# Nanobody changes against a cyanobacterial PINc protein

The target, nucleotide binding protein PINc from Cyanobacteriota (possibly a single domain of it): MRVVIDVNVWVSGLLWGGLPGQILSLARNKRITSYISAELLLELKTTLQRDKFRQRLQERNYSVDSLLAIVQAISEIVQISEIAIPALRDPADAKIMATAITAHAECLITGDQDLLILQEFQGFSILTPTQMLDNYFPS

The starting nanobody: QVQLVESGGGLVQPGRSLRLSCAASGYRGGFFIMAWYRQAPGKQRELVASIPLDLLPTYADSVKGRFTISRDNGKNTVYLQMNSLKPEDTAVYYCNVDDDGYWGQGTQVTVSS

Computed backbone of the complex, before any changes:
């Protein structure tokens, strides 16, 4: 199963685990294939460097570079080009959509309501972590 | 529902070894972080070791070089190999997953001559 994981889902999984963390575990065990672009990886780095995460990184004894190494170890890198997506309410989301298109993803995993309202796009579903797990990995 | 079952504690002499195990269940995709904490009488619970995805194990300074955390993702089981045990390692050892407030009941480790 080919997926793209939104930056905030990565952050939640890496720092707190939970449902996002279960998705990262599926990627590590090769039950899903996570795709990430260099642009998303840079956004993840910048996000993890924000001051509000510093205490959590210290509690976990993590560096930002070590977390990025985990992401790269469990993901496939894709190269994207700029695309226009008129349906997006927030144009900043174009790079995650371009990543999902380029990767031929089956699912984009996000908590972003501006993306979730689309429900699907160009052959991929747009799901929360809960919805993805319920649909494809029922207990 | 997440369930955690610790085992392997006991009474040992200084310098000896113990191996703790914790089997976890209740997640569909498995656990991202598995960790060991300990709590000595009258002290706060402290992190001993953690291991995300069988990658990048981390340790408290007090146990580095003596303790080794490992995990089997196929069994959702985390291990703590404790070598060169000291009296200050005496505590109840707790398994924890994903910092979701799920804790086992703990296993007592007592290091005493």
């Amino acid at each position: 199963m080919r997926v793209v994981i939104d930056v905030n889902v990565w952050v939640s999984g890496l720092l707190w685990g939970g449902l996002p963390g279960q998705i990262l575990s599926l990627a590590r065990n090769k039950r899903i294939t996570s795709y990430i672009s260099a642009e998303l990886l840079l956004e993840l780095k910048t996000t993890l460097q924000r001051d509000k995460f510093r205490q959590r990184l210290q509690e976990r004894n993590y560096s930002v570079d070590s977390l990025l190494a985990i992401v790269q170890a469990i993901s496939e890198i894709v190269q994207i080009s700029e695309i226009a997506i008129p349906a997006l309410r927030d144009p900043a989301d174009a790079k995650i959509m371009a990543t999902a298109i380029t990767a031929h993803a089956e699912c984009l995993i996000t908590g972003d309501q501006d993306l979730l309202i689309l429900q699907e796009f160009q052959g991929f579903s747009i799901l929360t972590p809960t919805q993805m797990l319920d649909n494809y990995f029922p207990s | 529902q997440v369930q955690l079952v610790e085992s392997g504690g006991g009474l040992v002499q200084p310098g000896r070894s113990l191996r703790l195990s914790c089997a976890a269940s209740g997640y569909r995709g498995g656990f991202f972080i598995m960790a060991w904490y300990r709590q000595a009488p009258g002290k706060q619970r402290e992190l001993v070791a953690s291991i995300p995805l069988d990658l990048l194990p981390t340790y408290a300074d007090s146990v580095k070089g003596r303790f080794t955390i490992s995990r089997d993702n196929g069994k959702n089981t985390v291990y703590l190999q404790m070598n060169s045990l000291k009296p200050e390692d005496t505590a109840v050892y707790y398994c924890n997953v994903d910092d979701d407030g799920y804790w086992g009941q703990g296993t007592q480790v007592t290091v005493s001559s």

Residues are numbered sequentially along each chain, without an antibody numbering scheme. The nanobody's CDR1 lay against the target's Gly13 to Ser25 stretch and reached its C-terminal tail. CDR2 faced the target's Arg28, Tyr62 and Ile70, while CDR3 approached its Gly17 and Arg56.

All structures and binding effects described here were computed, and none was measured. Each trial was compared with the template, the best design up to that point.

## Trial 1: G29N/D54Y

G29N/D54Y was predicted to bind far worse. The backbone of CDR1 Gly29 had hydrogen-bonded to the target's Gln22 and Ser25, and CDR2 Asp54 had formed a salt bridge with target Arg28. The variant could not be docked reliably, so neither change could be singled out.

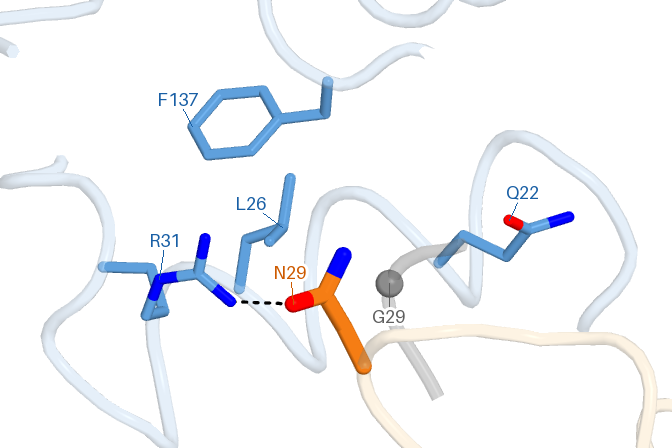
G29N near target Gln22, Leu26 and Phe137, with the old side chain gray, the new one orange and target residues blue. The close-ups each come from a single predicted structure, whose polar contacts are dashed; the text counts only contacts that most of the models share.

## Trial 2: Y27T/F32H

With Y27T/F32H, the design ranked about level with the template, which was retained. In CDR1, Thr27 only grazed the target's Gln22, where tyrosine had rested. His32 gave up phenylalanine's contact with target Leu24 but hydrogen-bonded to the backbone of Gly13 and Leu14. Polar gains may have offset the lost packing.

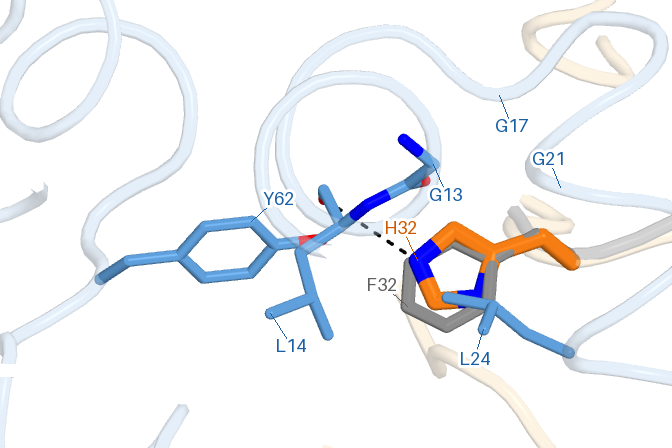
F32H beside target Gly13, Leu14, Gly21 and Leu24.

## Trial 3: G29A/D54T

G29A/D54T was expected to be a much weaker binder. Again no trustworthy complex emerged. Threonine, like tyrosine, lacks the charge that had paired Asp54 with target Arg28, a plausible shared cause, although Gly29 was also replaced both times.

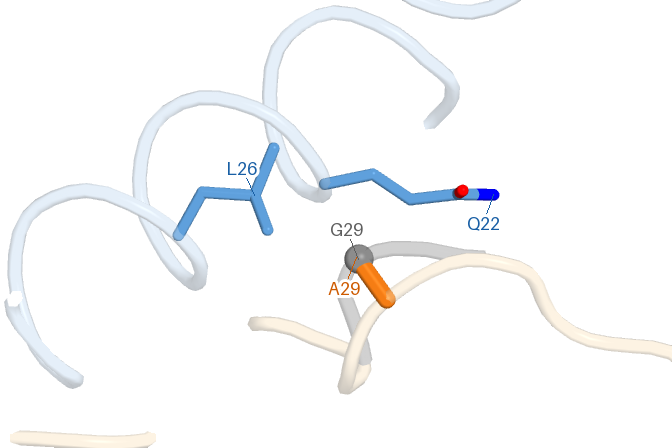
G29A near target Gln22 and Leu26.

## Trial 4: L53I/D100H

The L53I/D100H variant ranked lower. CDR2 Leu53 had touched the target's Ser25, Arg28 and Ile74, whereas isoleucine kept only Arg28, perhaps because branching near the backbone limited its reach. CDR3 Asp100 had merely brushed target Trp16, and histidine found no lasting partner. The larger contact loss was at position 53, but that change was not tested alone.

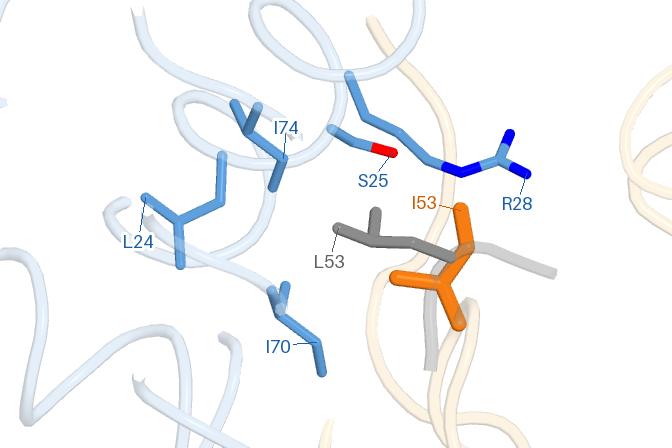
L53I among target Ser25, Arg28 and Ile74.

## Trial 5: F32W

F32W was predicted to bind better and became the template. Tryptophan kept phenylalanine's contacts with the target's Leu14, Gly21 and Leu24, left Gly13, and extended to Ser25 and Ile70. The broader ring probably covered more of this largely nonpolar patch, where glycine leaves room for a flat side chain. That apparently outweighed losses elsewhere, including the hydrogen bond from binder Gly29 to target Ser25.

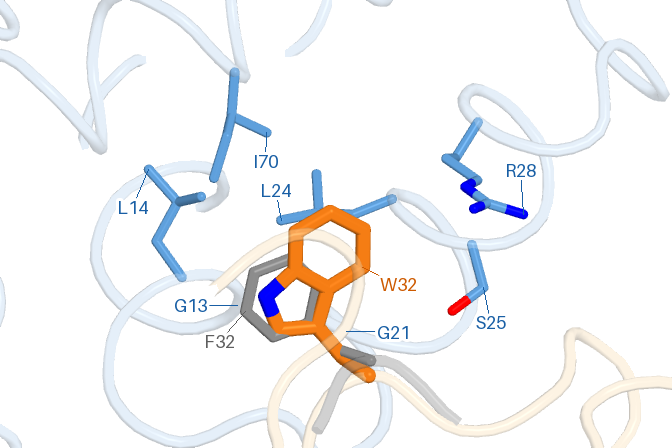
F32W with target Leu14, Gly21, Leu24, Ser25 and Ile70.

## Trial 6: G29F

On its own, G29F ranked lower. Phenylalanine lay against the target's Gln22, Leu26, Leu133 and Phe137, replacing glycine's backbone hydrogen bond to Gln22. The neighboring binder Arg28 lost its packing against Leu133 and Phe137 and its salt bridge to target Asp134. In this setting, the ring seemed to displace about as much as it added, or more.

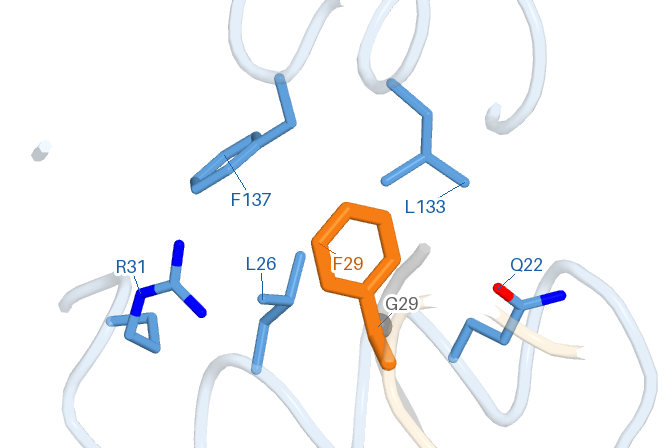
G29F against target Gln22, Leu26, Leu133 and Phe137.

## Trial 7: R28M/W32Q

A far weaker binder was expected from R28M/W32Q. Methionine removed the charge that had linked binder Arg28 to target Asp134, and glutamine put a small polar group where Trp32 had covered target Leu14, Leu24 and Ile70. Either could have mattered, and the modelled placement was too uncertain to show new contacts.

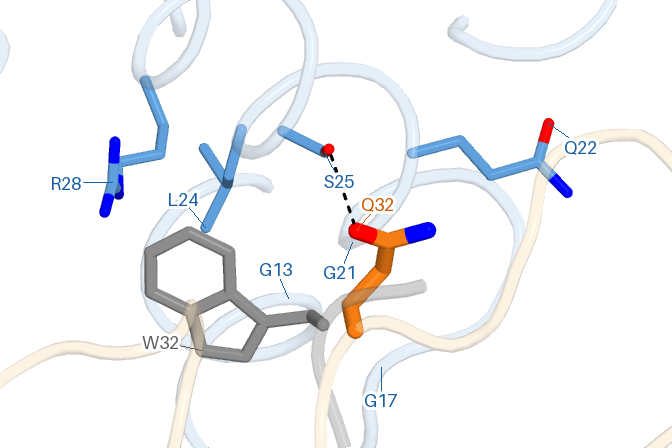
W32Q near target Gly21, Leu24 and Ser25.

## Trial 8: G29Y/D99N

G29Y/D99N ranked far below the template. Tyr29 occupied the same patch as Phe29 had and hydrogen-bonded to the backbone of target Phe137, while binder Arg28 lost contact with the target's Leu133, Phe137 and Pro138. In CDR3, Asp99 had touched target Trp16, and Asn99 met Arg56 instead. Losing an acid near that arginine may have hurt, but the contacts did not explain so large a drop.

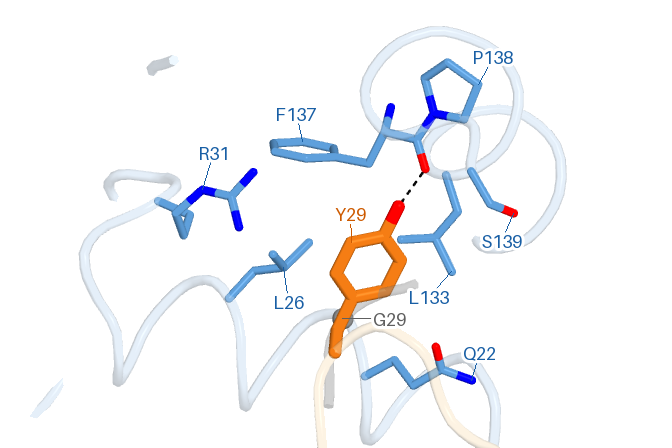
G29Y beside target Gln22, Leu26, Leu133 and Phe137.

## Trial 9: P52W

P52W was predicted to bind worse. In CDR2, proline had touched the target's Tyr62, and tryptophan added a hydrogen bond to it and reached Leu67 and Ile70. Elsewhere, binder Ile33 left target Trp16, and Gly29 switched its hydrogen bond from target Gln22 to Ser25. The bulky ring may have unsettled CDR1 despite its local gains.

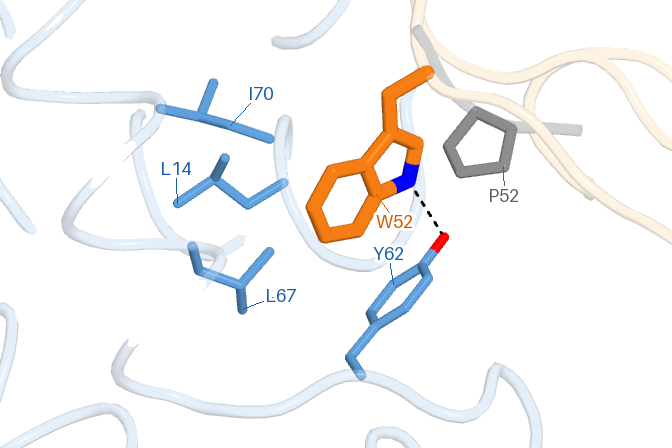
P52W among target Tyr62, Leu67 and Ile70.

## Trial 10: D98W

After D98W, the design ranked far lower. CDR3 Asp98 had only skimmed the target's Trp16. Tryptophan lay against target Arg60 and Tyr62 and hydrogen-bonded to Arg60 and the Leu14 backbone, but the whole nanobody shifted, loosening CDR1 from target Gln22, Phe137 and Pro138. Accommodating the ring probably cost more than it returned.

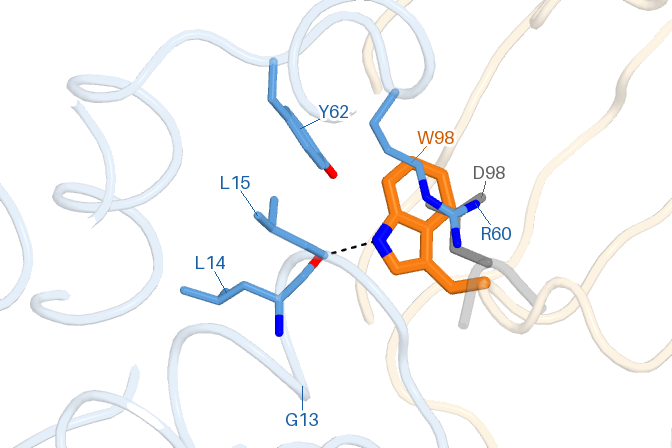
D98W near target Leu14, Arg60 and Tyr62, with the old binder laid onto the new pose.

## Trial 11: W32I/L53I

W32I/L53I was expected to bind much more weakly. Trp32 had spanned the target's Leu14 to Ile70 patch, with Leu53 against target Arg28, and the variant had no dependable binding position. Losing the ring's coverage was a possible cause, though L53I had now appeared twice in lower-ranked designs.

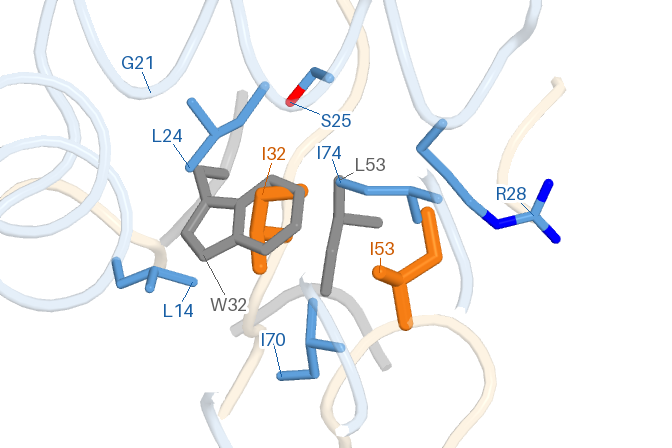
W32I/L53I near target Leu14, Leu24, Arg28 and Ile70.

## Trial 12: R28K/W32H

The R28K/W32H pair ranked far lower. Lys28 preserved the backbone hydrogen bond to target Gln22 and the salt bridge to Asp134, but lost arginine's packing along the target's tail. His32 retained only target Gly21 from tryptophan's footprint, without the hydrogen bonds it made in trial 2. Keeping the charge did not suffice when both side chains covered less surface.

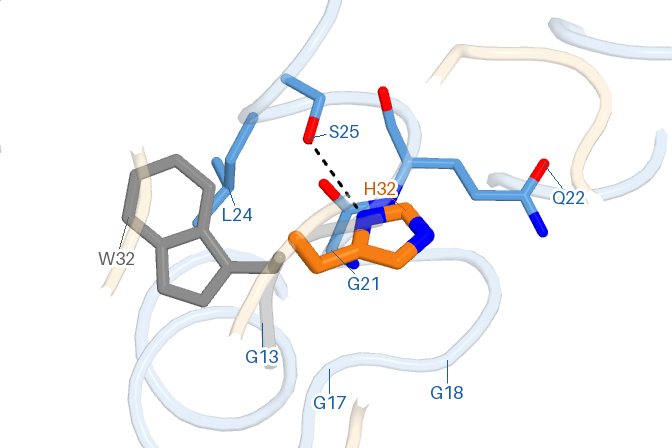
W32H beside target Gly21, Leu24 and Ser25.

## Trial 13: P52L/L53F

P52L/L53F was expected to be a stronger binder and was carried forward. Leu52 kept proline's contact with target Tyr62 and added Ile70. Phe53 traded leucine's contact with target Arg28 for Leu24, Ser25, Ile70 and Ile74. The nanobody shifted, and its Trp32 left target Leu24 and hydrogen-bonded to the Gly13 and Leu14 backbone. Together, the two changes probably covered the nonpolar helix faces better.

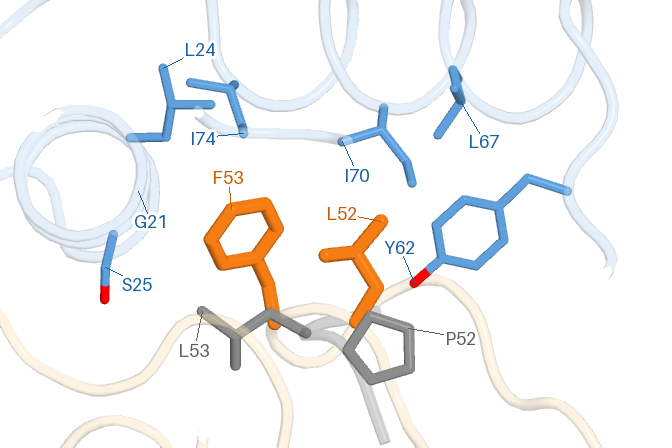
P52L/L53F against target Leu24, Tyr62, Ile70 and Ile74.

## Trial 14: F31Y/W32V

Little change in binding was predicted for F31Y/W32V, so the template stayed. Binder residue 31 only grazed target Ser25 with either ring. Val32 touched just target Gly21, giving up tryptophan's hydrogen bonds and its contacts with Leu14 through Gly17 and Arg60. The contacts did not readily explain this tolerance, though Phe53 may have taken over the patch that tryptophan once covered.

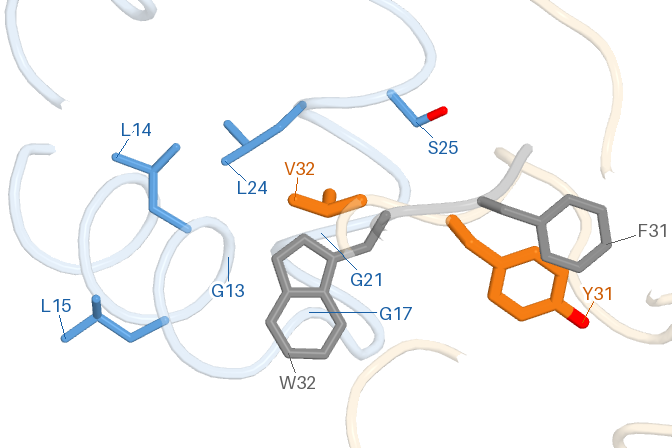
F31Y/W32V near target Leu14, Gly21 and Ser25.

## Trial 15: G29F/S50E

G29F/S50E ranked higher and replaced the template. CDR2 Ser50 had had no steady partner, whereas glutamate formed a salt bridge with target Arg60 and a hydrogen bond to Tyr62. Gly29 had hydrogen-bonded to target Ser25, while Phe29 bonded through its backbone to Gln22 and covered Leu26, Leu133 and Phe137. The nanobody shifted again, returning Trp32 to target Leu24, Ser25 and Ile70, and binder Arg28 lost its bridge to Asp134.

Since G29F alone had ranked lower, Glu50 was a tempting explanation. However, the template had also changed since then, so the credit could not be divided.

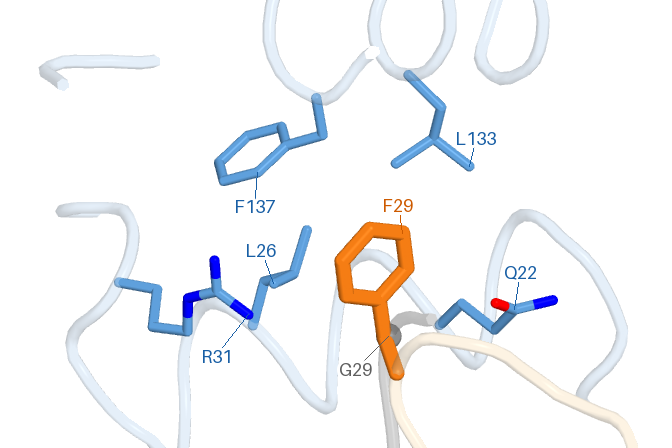
G29F with target Gln22, Leu26, Leu133 and Phe137.

## The resulting design

The best design carried G29F/F32W/S50E/P52L/L53F. It ranked far higher than the starting nanobody, and its interface was predicted with confidence.

Its sequence: QVQLVESGGGLVQPGRSLRLSCAASGYRFGFWIMAWYRQAPGKQRELVAEILFDLLPTYADSVKGRFTISRDNGKNTVYLQMNSLKPEDTAVYYCNVDDDGYWGQGTQVTVSS

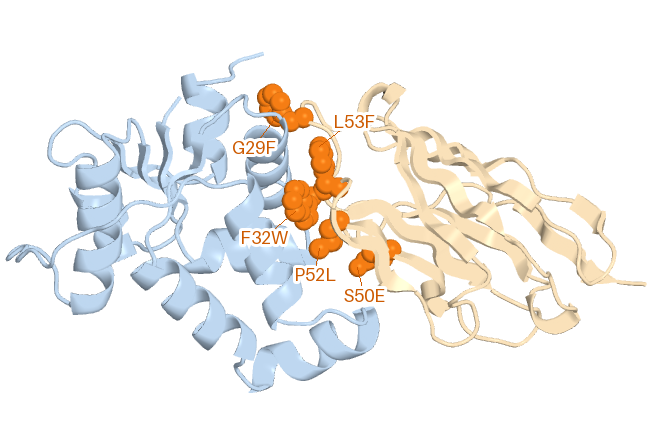
The whole final complex, with the target pale blue, the binder pale orange and side chains that differ from the start as orange spheres.

## What the target wants from a binder

The predictions favored nonpolar coverage of the target's Leu14, Leu24, Tyr62 and Ile70, supplied by binder Trp32 and Leu52, with Phe53 and Leu56 alongside. Tryptophan at 32 was the only change to help on its own, although valine was tolerated there once Leu52 and Phe53 were present.

Around that core, the favored design set acids against the target's arginines: Glu50 with Arg60, Asp54 with Arg28, and Asp99 with Arg56 and Arg60. Binder Arg28 held the target's tail. Phe29 covered target Leu26, Leu133 and Phe137, but ranked higher only in combination with the CDR2 changes.

The predictions argued against tryptophan at 52 or 98, despite the added contacts. Designs with isoleucine at 53, or with binder Arg28, Asp54 or Asp99 replaced, also ranked lower, although those changes always came in pairs. A new contact was best judged together with what it displaced elsewhere.